The target is a putative Shiga-like toxin A subunit from Enterobacterales, or possibly one domain of it. The site of interest is a loop and the helices on either side, and the binder is an antibody Fv.

Target sequence: MKKAFVFLLGFPMLAQASDYNCAAVGSMMEDALFTAITRDLKIEANSIQRNNTKIEHLGIYPVGKPYAKQLGHVDFQADKNQSGKTFFPEDEYVMTNFENGARTITAKYTYMNKSGRRDVFIATSVMNADECSVRFNGYLTLSREF

Starting design: VH: QVQLVQSGAEVKKPGESVKVSCKASGYTFTIYYMHWVRQAPGQGLEWMGWIYPKDGDTQYNEKFKGRVTITADKSTSTAYMELSSLRSEDTAVYYCARQKGPDFYWGQGTTVTVSS VL: DIQMTQSPSSLSASVGDRVTITCKASQNNPEYTAWYQQKPGKAPKLLISSATILASGVPSRFSGSGSGTDFTLTISSLQPEDFATYFCQQLSRSSVTFGQGTKVEIK

Co-folded model of the target and the binder:
Amino acid sequence: MKKAFVFLLGFPMLAQASDYNCAAVGSMMEDALFTAITRDLKIEANSIQRNNTKIEHLGIYPVGKPYAKQLGHVDFQADKNQSGKTFFPEDEYVMTNFENGARTITAKYTYMNKSGRRDVFIATSVMNADECSVRFNGYLTLSREF
Amino acid sequence: QVQLVQSGAEVKKPGESVKVSCKASGYTFTIYYMHWVRQAPGQGLEWMGWIYPKDGDTQYNEKFKGRVTITADKSTSTAYMELSSLRSEDTAVYYCARQKGPDFYWGQGTTVTVSS
Amino acid sequence: DIQMTQSPSSLSASVGDRVTITCKASQNNPEYTAWYQQKPGKAPKLLISSATILASGVPSRFSGSGSGTDFTLTISSLQPEDFATYFCQQLSRSSVTFGQGTKVEIK
């Protein structure tokens, strides 16, 4: 009886199921994707029926140290290139993508406009135990009908 | 559990030097900046400088450059701040602070009193 | 150096009052601003990270707002344990600066 209540109140299985909520419409990852596609592709944000977006979860994987180093180095250099100085040491940019249970999350998003036409993207982020998107890793365009 | 434990209070005479220690535990000492900040009685916080323990790189507030030396011992996870040519206006509480992201996490402070 | 001008330098308030403390930076650039609480004889304690983010374990009556050069710390309903000195802090890429502090005293 006690174990059943713990499972219903956010035991690890429920927390694992909620990990895919990090891909949901309005999540940090989806908001970053939506912002990126409307800016980059010059799509009017209000033409998209965002609440009708179809989401297919493609996987969640540990980041791993070599990938965290790659991401951290890129971000360190980008910060350094702005002024010759950085806010943080390079190893801290690395550890942001590695600590606190860091994992990649990848999902396929089908956006629909008011005419029923579809645009399809794959997006990925680094998430951790506290945030759905500590780093948005970009998107791939699979198909555009608008 | 992250902790910064500083050395005990010191009483010094003008012209002497003081070296304050800050022992870190509960995190990877080498990959975060360690700052030193002081606070004179009844006054605000004054940044003195930082060290990156991994390579020993430092930056100092120009007010203290020439009198302050910040060092780190990676083998004991301990940072040090040495202030030379002490004056009465150097009487203050001296804090170490770990920077994680943009935020500081502070040691308990070390009172240094400079009196003739 | 970026200077942080904090106001007021002190204020008197009663339990239950709404308290607002402001901090103004001398430059508008992409920086991190934090708020710290300090009780007598104690080290500063982080309240607000990055202008608006409540630190872990800090009560929800504390909030931060602002951007650019103007930042505000708000205590929505002052509690007895909130009588302390509050500091804003700005982190730039090459230096750290603090506001002068605001002492919140019992009325």
């Amino acid at each position: 009886m006690k174990k059943a209540f713990v499972f219903l109140l956010g035991f690890p299985m429920l927390a694992q199921a909620s990990d895919y909520n990090c891909a949901a419409v309005g999540s940090m990852m989806e908001d970053a994707l939506f912002t990126a596609i409307t800016r980059d592709l010059k799509i009017e944000a209000n033409s998209i029926q965002r609440n009708n977006t179809k989401i297919e979860h493609l996987g969640i994987y540990p980041v791993g140290k070599p990938y965290a180093k790659q991401l951290g180095h890129v971000d360190f250099q980008a910060d350094k290139n702005q002024s010759g100085k950085t806010f943080f040491p390079e190893d801290e940019y690395v550890m942001t993508n590695f600590e606190n249970g860091a994992r990649t999350i990848t999902a396929k998003y089908t956006y629909m406009n008011k005419s029923g036409r579809r645009d399809v993207f794959i997006a990925t982020s680094v998430m951790n135990a506290d945030e759905c998107s500590v780093r948005f890793n970009g998107y791939l365009t699979l198909s555009r009908e608008f | 559990q992250v902790q910064l434990v500083q050395s005990g209070a010191e009483v010094k005479k003008p012209g002497e030097s003081v070296k304050v220690s800050c022992k870190a535990s509960g995190y990877t000492f080498t990959i975060y900046y360690m700052h030193w900040v002081r606070q004179a009685p009844g006054q605000g916080l004054e940044w003195m400088g930082w060290i990156y323990p991994k390579d020993g790189d430092t930056q100092y507030n120009e007010k203290f450059k020439g009198r302050v030396t910040i060092t780190a011992d990676k083998s004991t996870s301990t940072a040090y701040m040495e202030l030379s040519s002490l004056r009465s206006e150097d009487t203050a509480v001296y804090y170490c602070a770990r920077q994680k992201g943009p935020d500081f996490y502070w040691g308990q402070g070390t009172t240094v009193t400079v009196s003739s | 150096d970026i200077q942080m001008t904090q106001s007021p330098s002190s204020l008197s308030a009663s339990v239950g009052d709404r308290v607002t403390i402001t901090c103004k930076a001398s430059q508008n650039n992409p920086e991190y601003t934090a708020w710290y609480q300090q009780k007598p004889g104690k080290a500063p304690k982080l309240l607000i990270s990055s202008a608006t983010i409540l630190a872990s374990g800090v009560p929800s009556r504390f909030s931060g707002s602002g951007s650019g050069t103007d930042f505000t710390l708000t205590i929505s309903s002052l509690q007895p344990e909130d009588f302390a000195t509050y500091f804003c802090q700005q982190l730039s890429r090459s230096s750290v600066t603090f506001g002068q502090g605001t002492k919140v005293e019992i009325k």

Residues are numbered sequentially along each chain. The target's loop includes K85, T86, F87, F88 and P89, with D79 and Q82 in the helix before it, D91, E92 and M95 in the helix after it, and E99 just beyond. All structures and outcomes here come from computer prediction, so real binding may differ.

## Variant 1: light-chain 93

The starting design is the first running best, and it has no reliable pose from which to read contacts. In the model, does R to N at light-chain position 93, in CDR-L3, tighten or loosen the complex?

It loosens the predicted complex, so R93 stays. The variant has no reliable pose either, leaving no contacts to explain the difference.

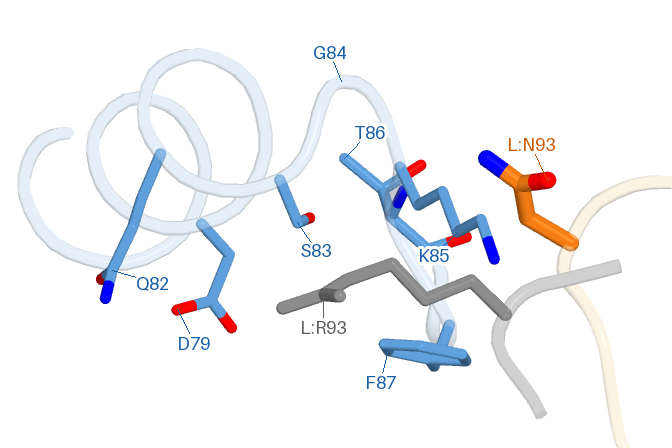
R to N at light-chain position 93 near target D79, Q82 and K85 to F87, with the old side chain gray, the new one orange and target residues blue. In every panel, a dashed line is a polar contact in that particular model; the text goes by what most predictions agree on, which may be fewer bonds.

## Variant 2: light-chain 31

Light-chain E31, in CDR-L1, likewise has no contacts that can be assigned. With E to G at position 31, would the variant be expected to bind less well than the running best?

No, it is predicted to bind far better, and it becomes the running best. A pose now emerges, with G31 just brushing target F87. So faint a contact cannot explain the gain. Glutamate may have crowded F87 or been repelled by this acidic site, or glycine may let the CDR bend more favorably.

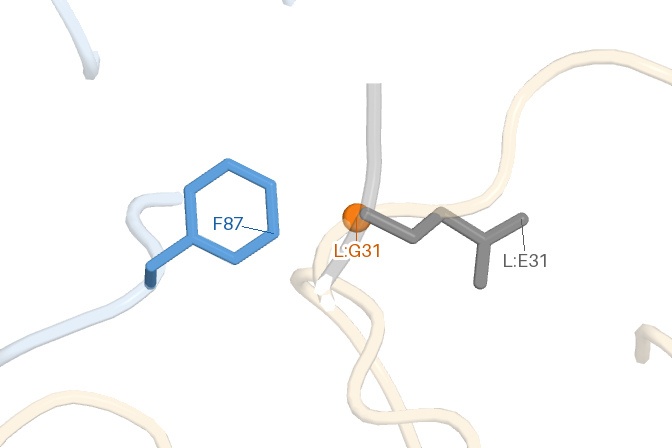
E to G at light-chain position 31, beside target F87.

## Variant 3: light-chain 93

Light-chain R93 now forms a salt bridge with target D79 and lies against Q82, K85, T86 and F87. How does R to L at position 93 affect predicted affinity?

Predicted affinity decreases, and arginine is retained. Leucine still rests against K85, T86 and F87, but loses D79 and Q82. Being shorter and uncharged, it apparently replaces only part of what arginine supplies.

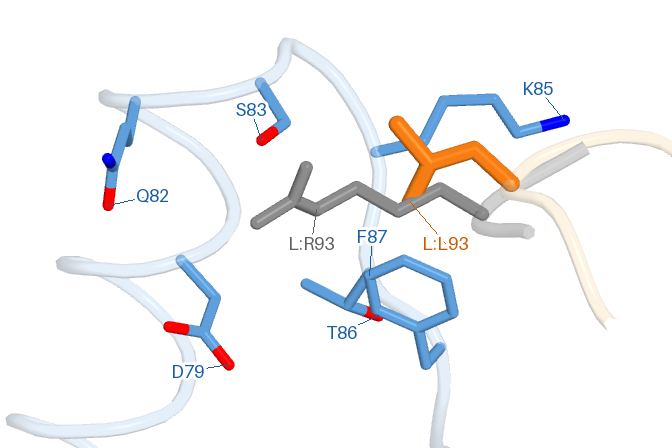
L in place of R at light-chain position 93, with target D79, Q82 and K85 to F87.

## Variant 4: heavy-chain 101

Heavy-chain G101, in CDR-H3, hydrogen-bonds through its backbone to target E92. If G to Y at position 101 were made, would you expect a stronger or weaker binder?

The prediction is much weaker, and the mutation is dropped. The model can no longer place the antibody reliably. A backbone hydrogen bond requires a close approach, which a bulky ring probably obstructs.

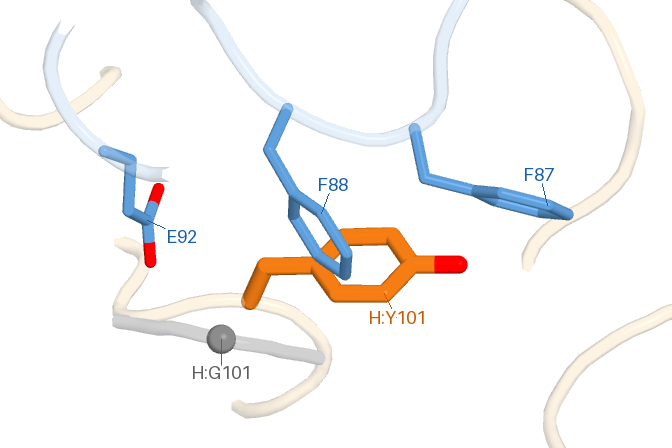
G to Y at heavy-chain position 101, laid onto the earlier pose with target F87, F88 and E92.

## Variant 5: heavy-chain 102

Next in CDR-H3, heavy-chain P102 rests against target F88. Can P to K at position 102 be regarded as beneficial for modelled binding?

No, it is predicted to be highly detrimental, so proline stays. No dependable pose remains. Proline stiffens a loop and offers a nonpolar ring to phenylalanine, and a flexible, charged lysine likely gives up both advantages.

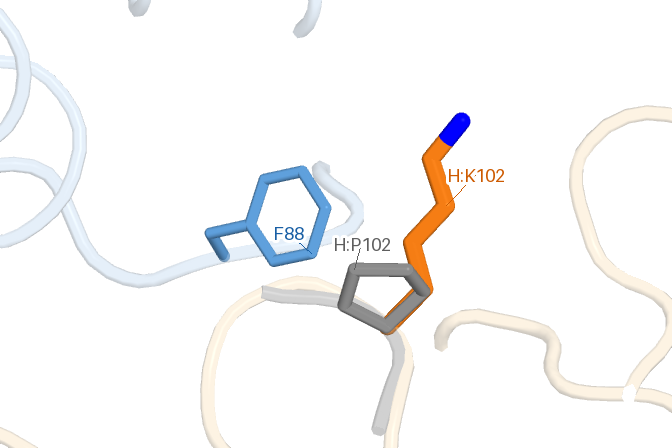
P to K at heavy-chain position 102, laid onto the earlier pose beside target F88.

## Variant 6: heavy-chain 52 and 99, light-chain 91

Heavy-chain Y52, in CDR-H2, touches target P89 and hydrogen-bonds to D91. Heavy-chain Q99, in CDR-H3, hydrogen-bonds to the backbone of F87, while light-chain L91, in CDR-L3, grazes F87 and F88. Do Y to I at position 52, Q to G at position 99 and L to I at position 91 together tighten or loosen the modelled complex?

They loosen it in the model, and none is kept. The antibody adopts a different pose, where I91 sits against F88 but I52 and G99 make no lasting target contact. Losing the hydrogen bonds is a plausible cause, though no single mutation can be blamed.

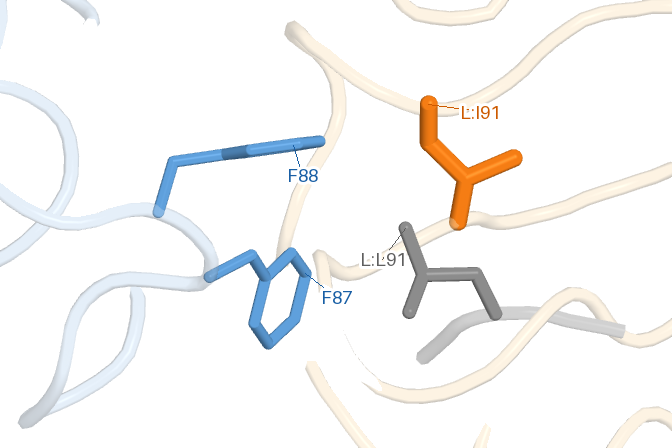
L to I at light-chain position 91, with target F87 and F88.

## Variant 7: heavy-chain 31, 52 and 101

On the heavy chain, I31 in CDR-H1 leans on target D91, Y52 contacts P89 and D91, and G101 bonds to E92. With I to V at position 31, Y to M at position 52 and G to L at position 101, would predicted binding fall below that of the running best?

Yes, it is predicted to fall far below, and all three are discarded. The pose becomes unreliable. Crowding at position 101 would fit the earlier tyrosine result, but the other two mutations may also contribute.

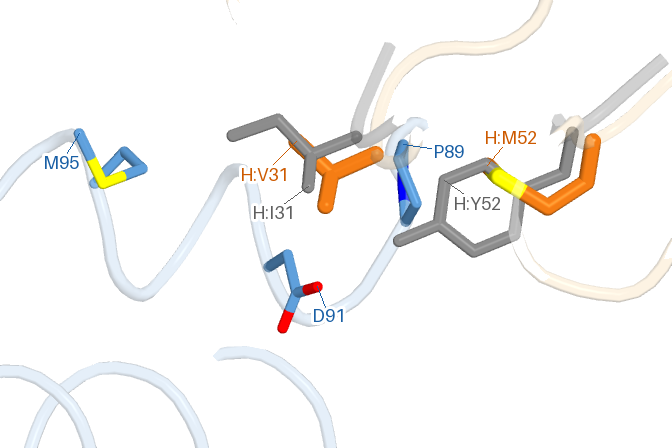
I to V at heavy-chain position 31 and Y to M at position 52, laid onto the earlier pose with target P89, D91 and M95.

## Variant 8: heavy-chain 28 and 33, light-chain 94

In CDR-H1, heavy-chain T28 has no persistent target contact, while Y33 lies against target F88 and P89. Light-chain S94, in CDR-L3, only skims K85. What happens to predicted affinity with T to D at position 28, Y to N at position 33 and S to D at position 94?

Predicted affinity increases, and all three pass into the new running best. D28 still makes no regular contact, and N33 just grazes P89. D94 presses against K85 and forms a salt bridge with it. That charge pair is an appealing explanation, but this variant cannot separate the three effects.

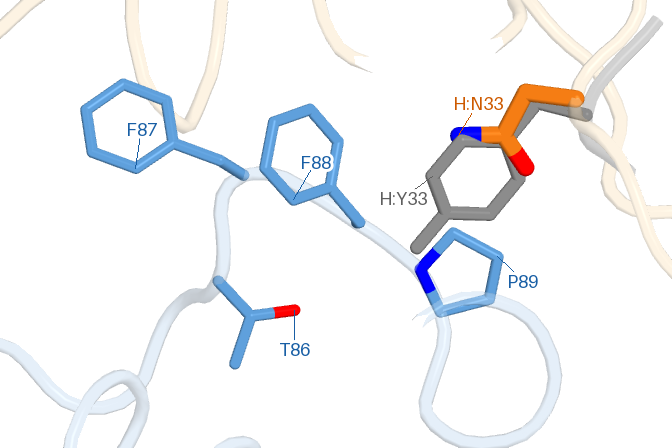
Y to N at heavy-chain position 33, with target T86 to P89.

## Variant 9: light-chain 93

In this running best, light-chain R93 still pairs with target D79 and lies along Q82, K85, T86 and F87. If R to N at position 93 were made here, would you expect a stronger or weaker binder?

It is predicted to be much weaker, and R93 remains. The model finds no trustworthy pose. Short, neutral asparagine probably can neither reach D79 nor cover the target's loop as arginine does.

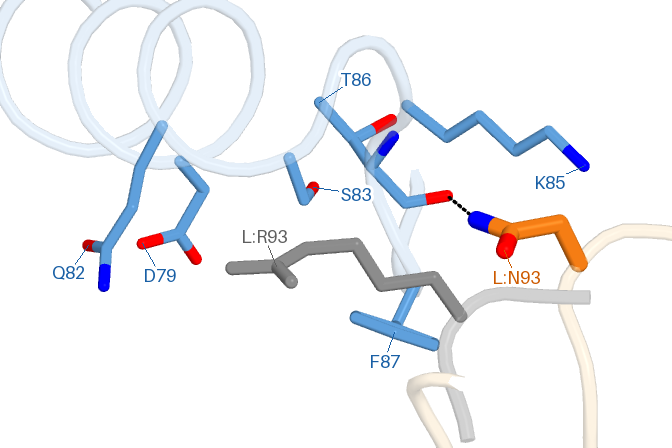
R to N at light-chain position 93, among target D79, Q82, S83 and K85 to F87.

## Variant 10: heavy-chain 52 and 100, light-chain 93

Heavy-chain Y52 now touches only target P89. Heavy-chain K100, in CDR-H3, forms a salt bridge with E99, and light-chain R93 has its bridge to D79 and its loop contacts. Are Y to F at position 52, K to R at position 100 and R to M at position 93 jointly beneficial in the model?

No, they are strongly detrimental to predicted binding, and the set is rejected. No reliable pose survives. Methionine cannot form the D79 salt bridge, making it a likely suspect, although the two conservative mutations are not tested separately.

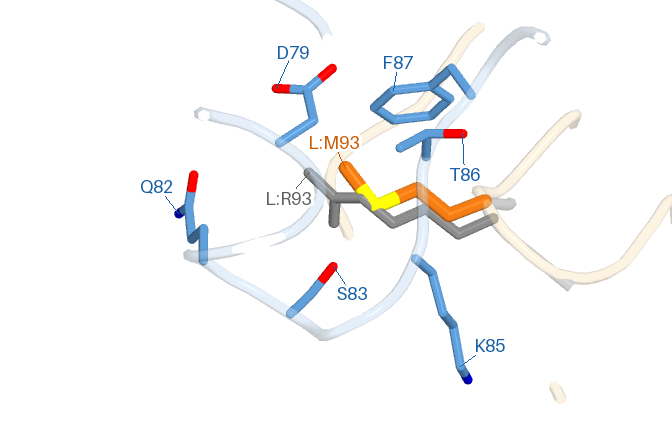
R to M at light-chain position 93, with target D79, Q82 and K85 to F87.

## Variant 11: light-chain 53

Light-chain I53, in CDR-L2, makes no sustained contact with the target. Does I to T at position 53 tighten or loosen the computed complex?

Neither; predicted binding is about the same, and the running best keeps I53. Threonine also stays clear of the target, which probably explains the tolerance. Elsewhere, heavy-chain I31 stops packing against target M95, and heavy-chain K54 against D91, at no evident cost.

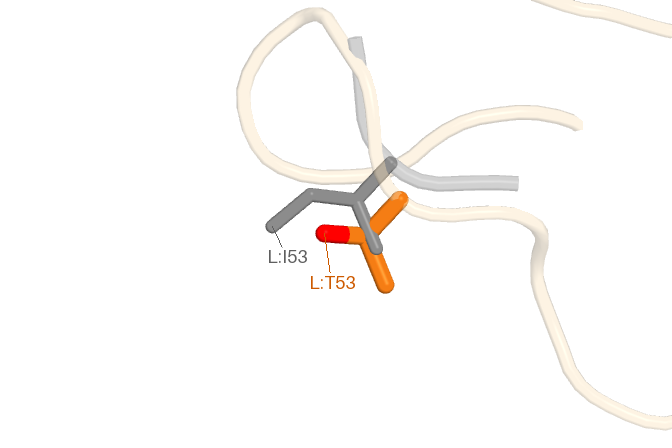
I to T at light-chain position 53, with no target residue near enough to draw.

## Variant 12: light-chain 93

Light-chain R93 spans the target from D79 and Q82 to K85, T86 and F87. Would R to E at position 93 be expected to bind less well than the running best?

Yes, far less well in the prediction, so it is set aside. The antibody no longer settles into a credible pose. Reversing the charge presumably turns attraction to D79 into repulsion.

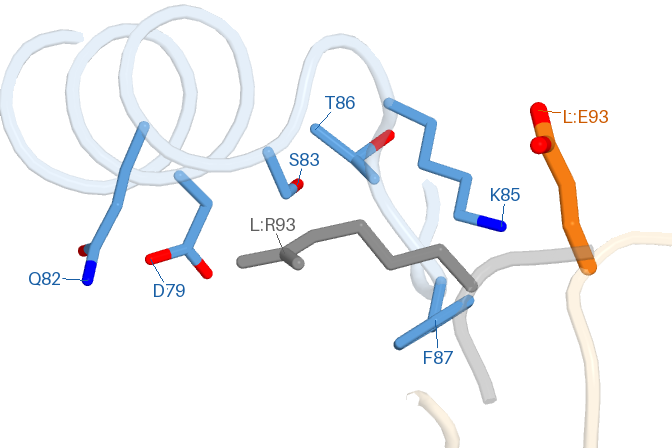
R to E at light-chain position 93, near target D79, Q82 and K85 to F87.

## Variant 13: light-chain 94

Light-chain D94 lies against target K85 and forms a salt bridge with it. What does D to N at position 94 do to predicted affinity?

Predicted affinity decreases, and D94 is kept. Asparagine still touches K85 but loses the salt bridge, and a new hydrogen bond from light-chain R93 to target Q82 does not make up for it. Because aspartate and asparagine are so similar in shape, the comparison suggests that the charge itself matters.

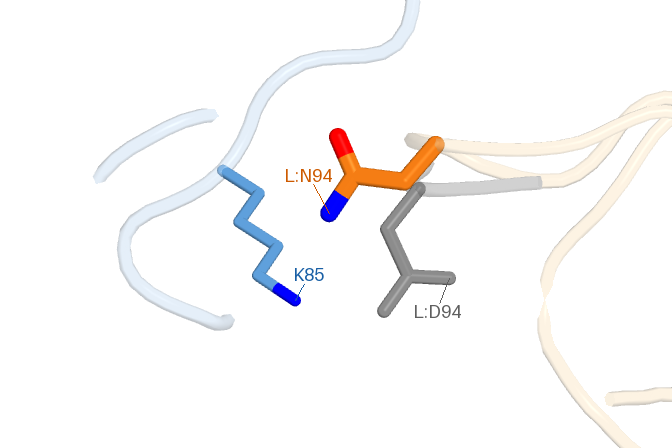
D to N at light-chain position 94, beside target K85.

## Variant 14: heavy-chain 52

Heavy-chain Y52 rests on target P89. If Y to T at position 52 were made, would you expect a stronger or weaker binder?

The prediction is stronger, and this becomes the running best. Threonine keeps the P89 contact, while heavy-chain N33 now packs against P89 and heavy-chain I31 gains contact with target E92. A compact side chain may let CDR-H1 settle closer. The larger isoleucine, methionine and phenylalanine appear here only alongside other mutations, so their own effects remain unknown.

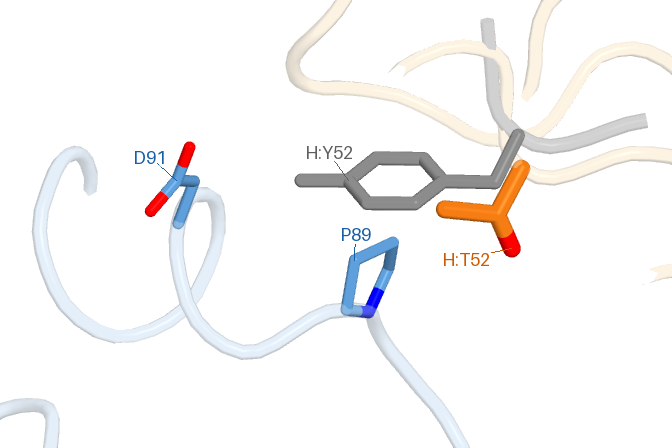
Y to T at heavy-chain position 52, with target P89 and D91.

## What this target wants

The overall best is variant 14, which has a confidently modelled interface and is predicted to bind far better than the start. It carries light-chain G31 and D94, and heavy-chain D28, N33 and T52.

Final design: VH: QVQLVQSGAEVKKPGESVKVSCKASGYDFTIYNMHWVRQAPGQGLEWMGWITPKDGDTQYNEKFKGRVTITADKSTSTAYMELSSLRSEDTAVYYCARQKGPDFYWGQGTTVTVSS VL: DIQMTQSPSSLSASVGDRVTITCKASQNNPGYTAWYQQKPGKAPKLLISSATILASGVPSRFSGSGSGTDFTLTISSLQPEDFATYFCQQLSRDSVTFGQGTKVEIK

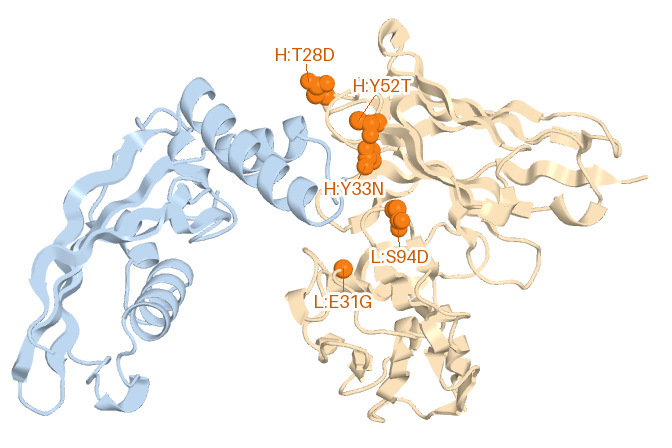
The whole final complex, with the target pale blue, the binder pale orange and side chains that differ from the start as orange spheres.

The predictions favor complementary charges around a nonpolar center. The best-supported charges are light-chain R93, which reaches target D79 while lying along the loop, and light-chain D94 opposite K85. Heavy-chain K54 and K100 also pair with target D91 and E99, though neither is tested alone.

At the center, light-chain Y32 lies against target F87 and F88, heavy-chain P102 against F88, and heavy-chain N33 and T52 against P89. Heavy-chain I31 and Y32 cover the helix around target E92. Hydrogen bonds join heavy-chain Q99 to the F87 backbone and the heavy-chain G101 backbone to E92.

The model prefers small residues at close quarters: glycine at light-chain 31 and heavy-chain 101, and threonine over tyrosine at heavy-chain 52. It disfavors glutamate at light-chain 31, bulk at heavy-chain 101, lysine in place of heavy-chain P102, and giving up the charge at light-chain 93 or 94.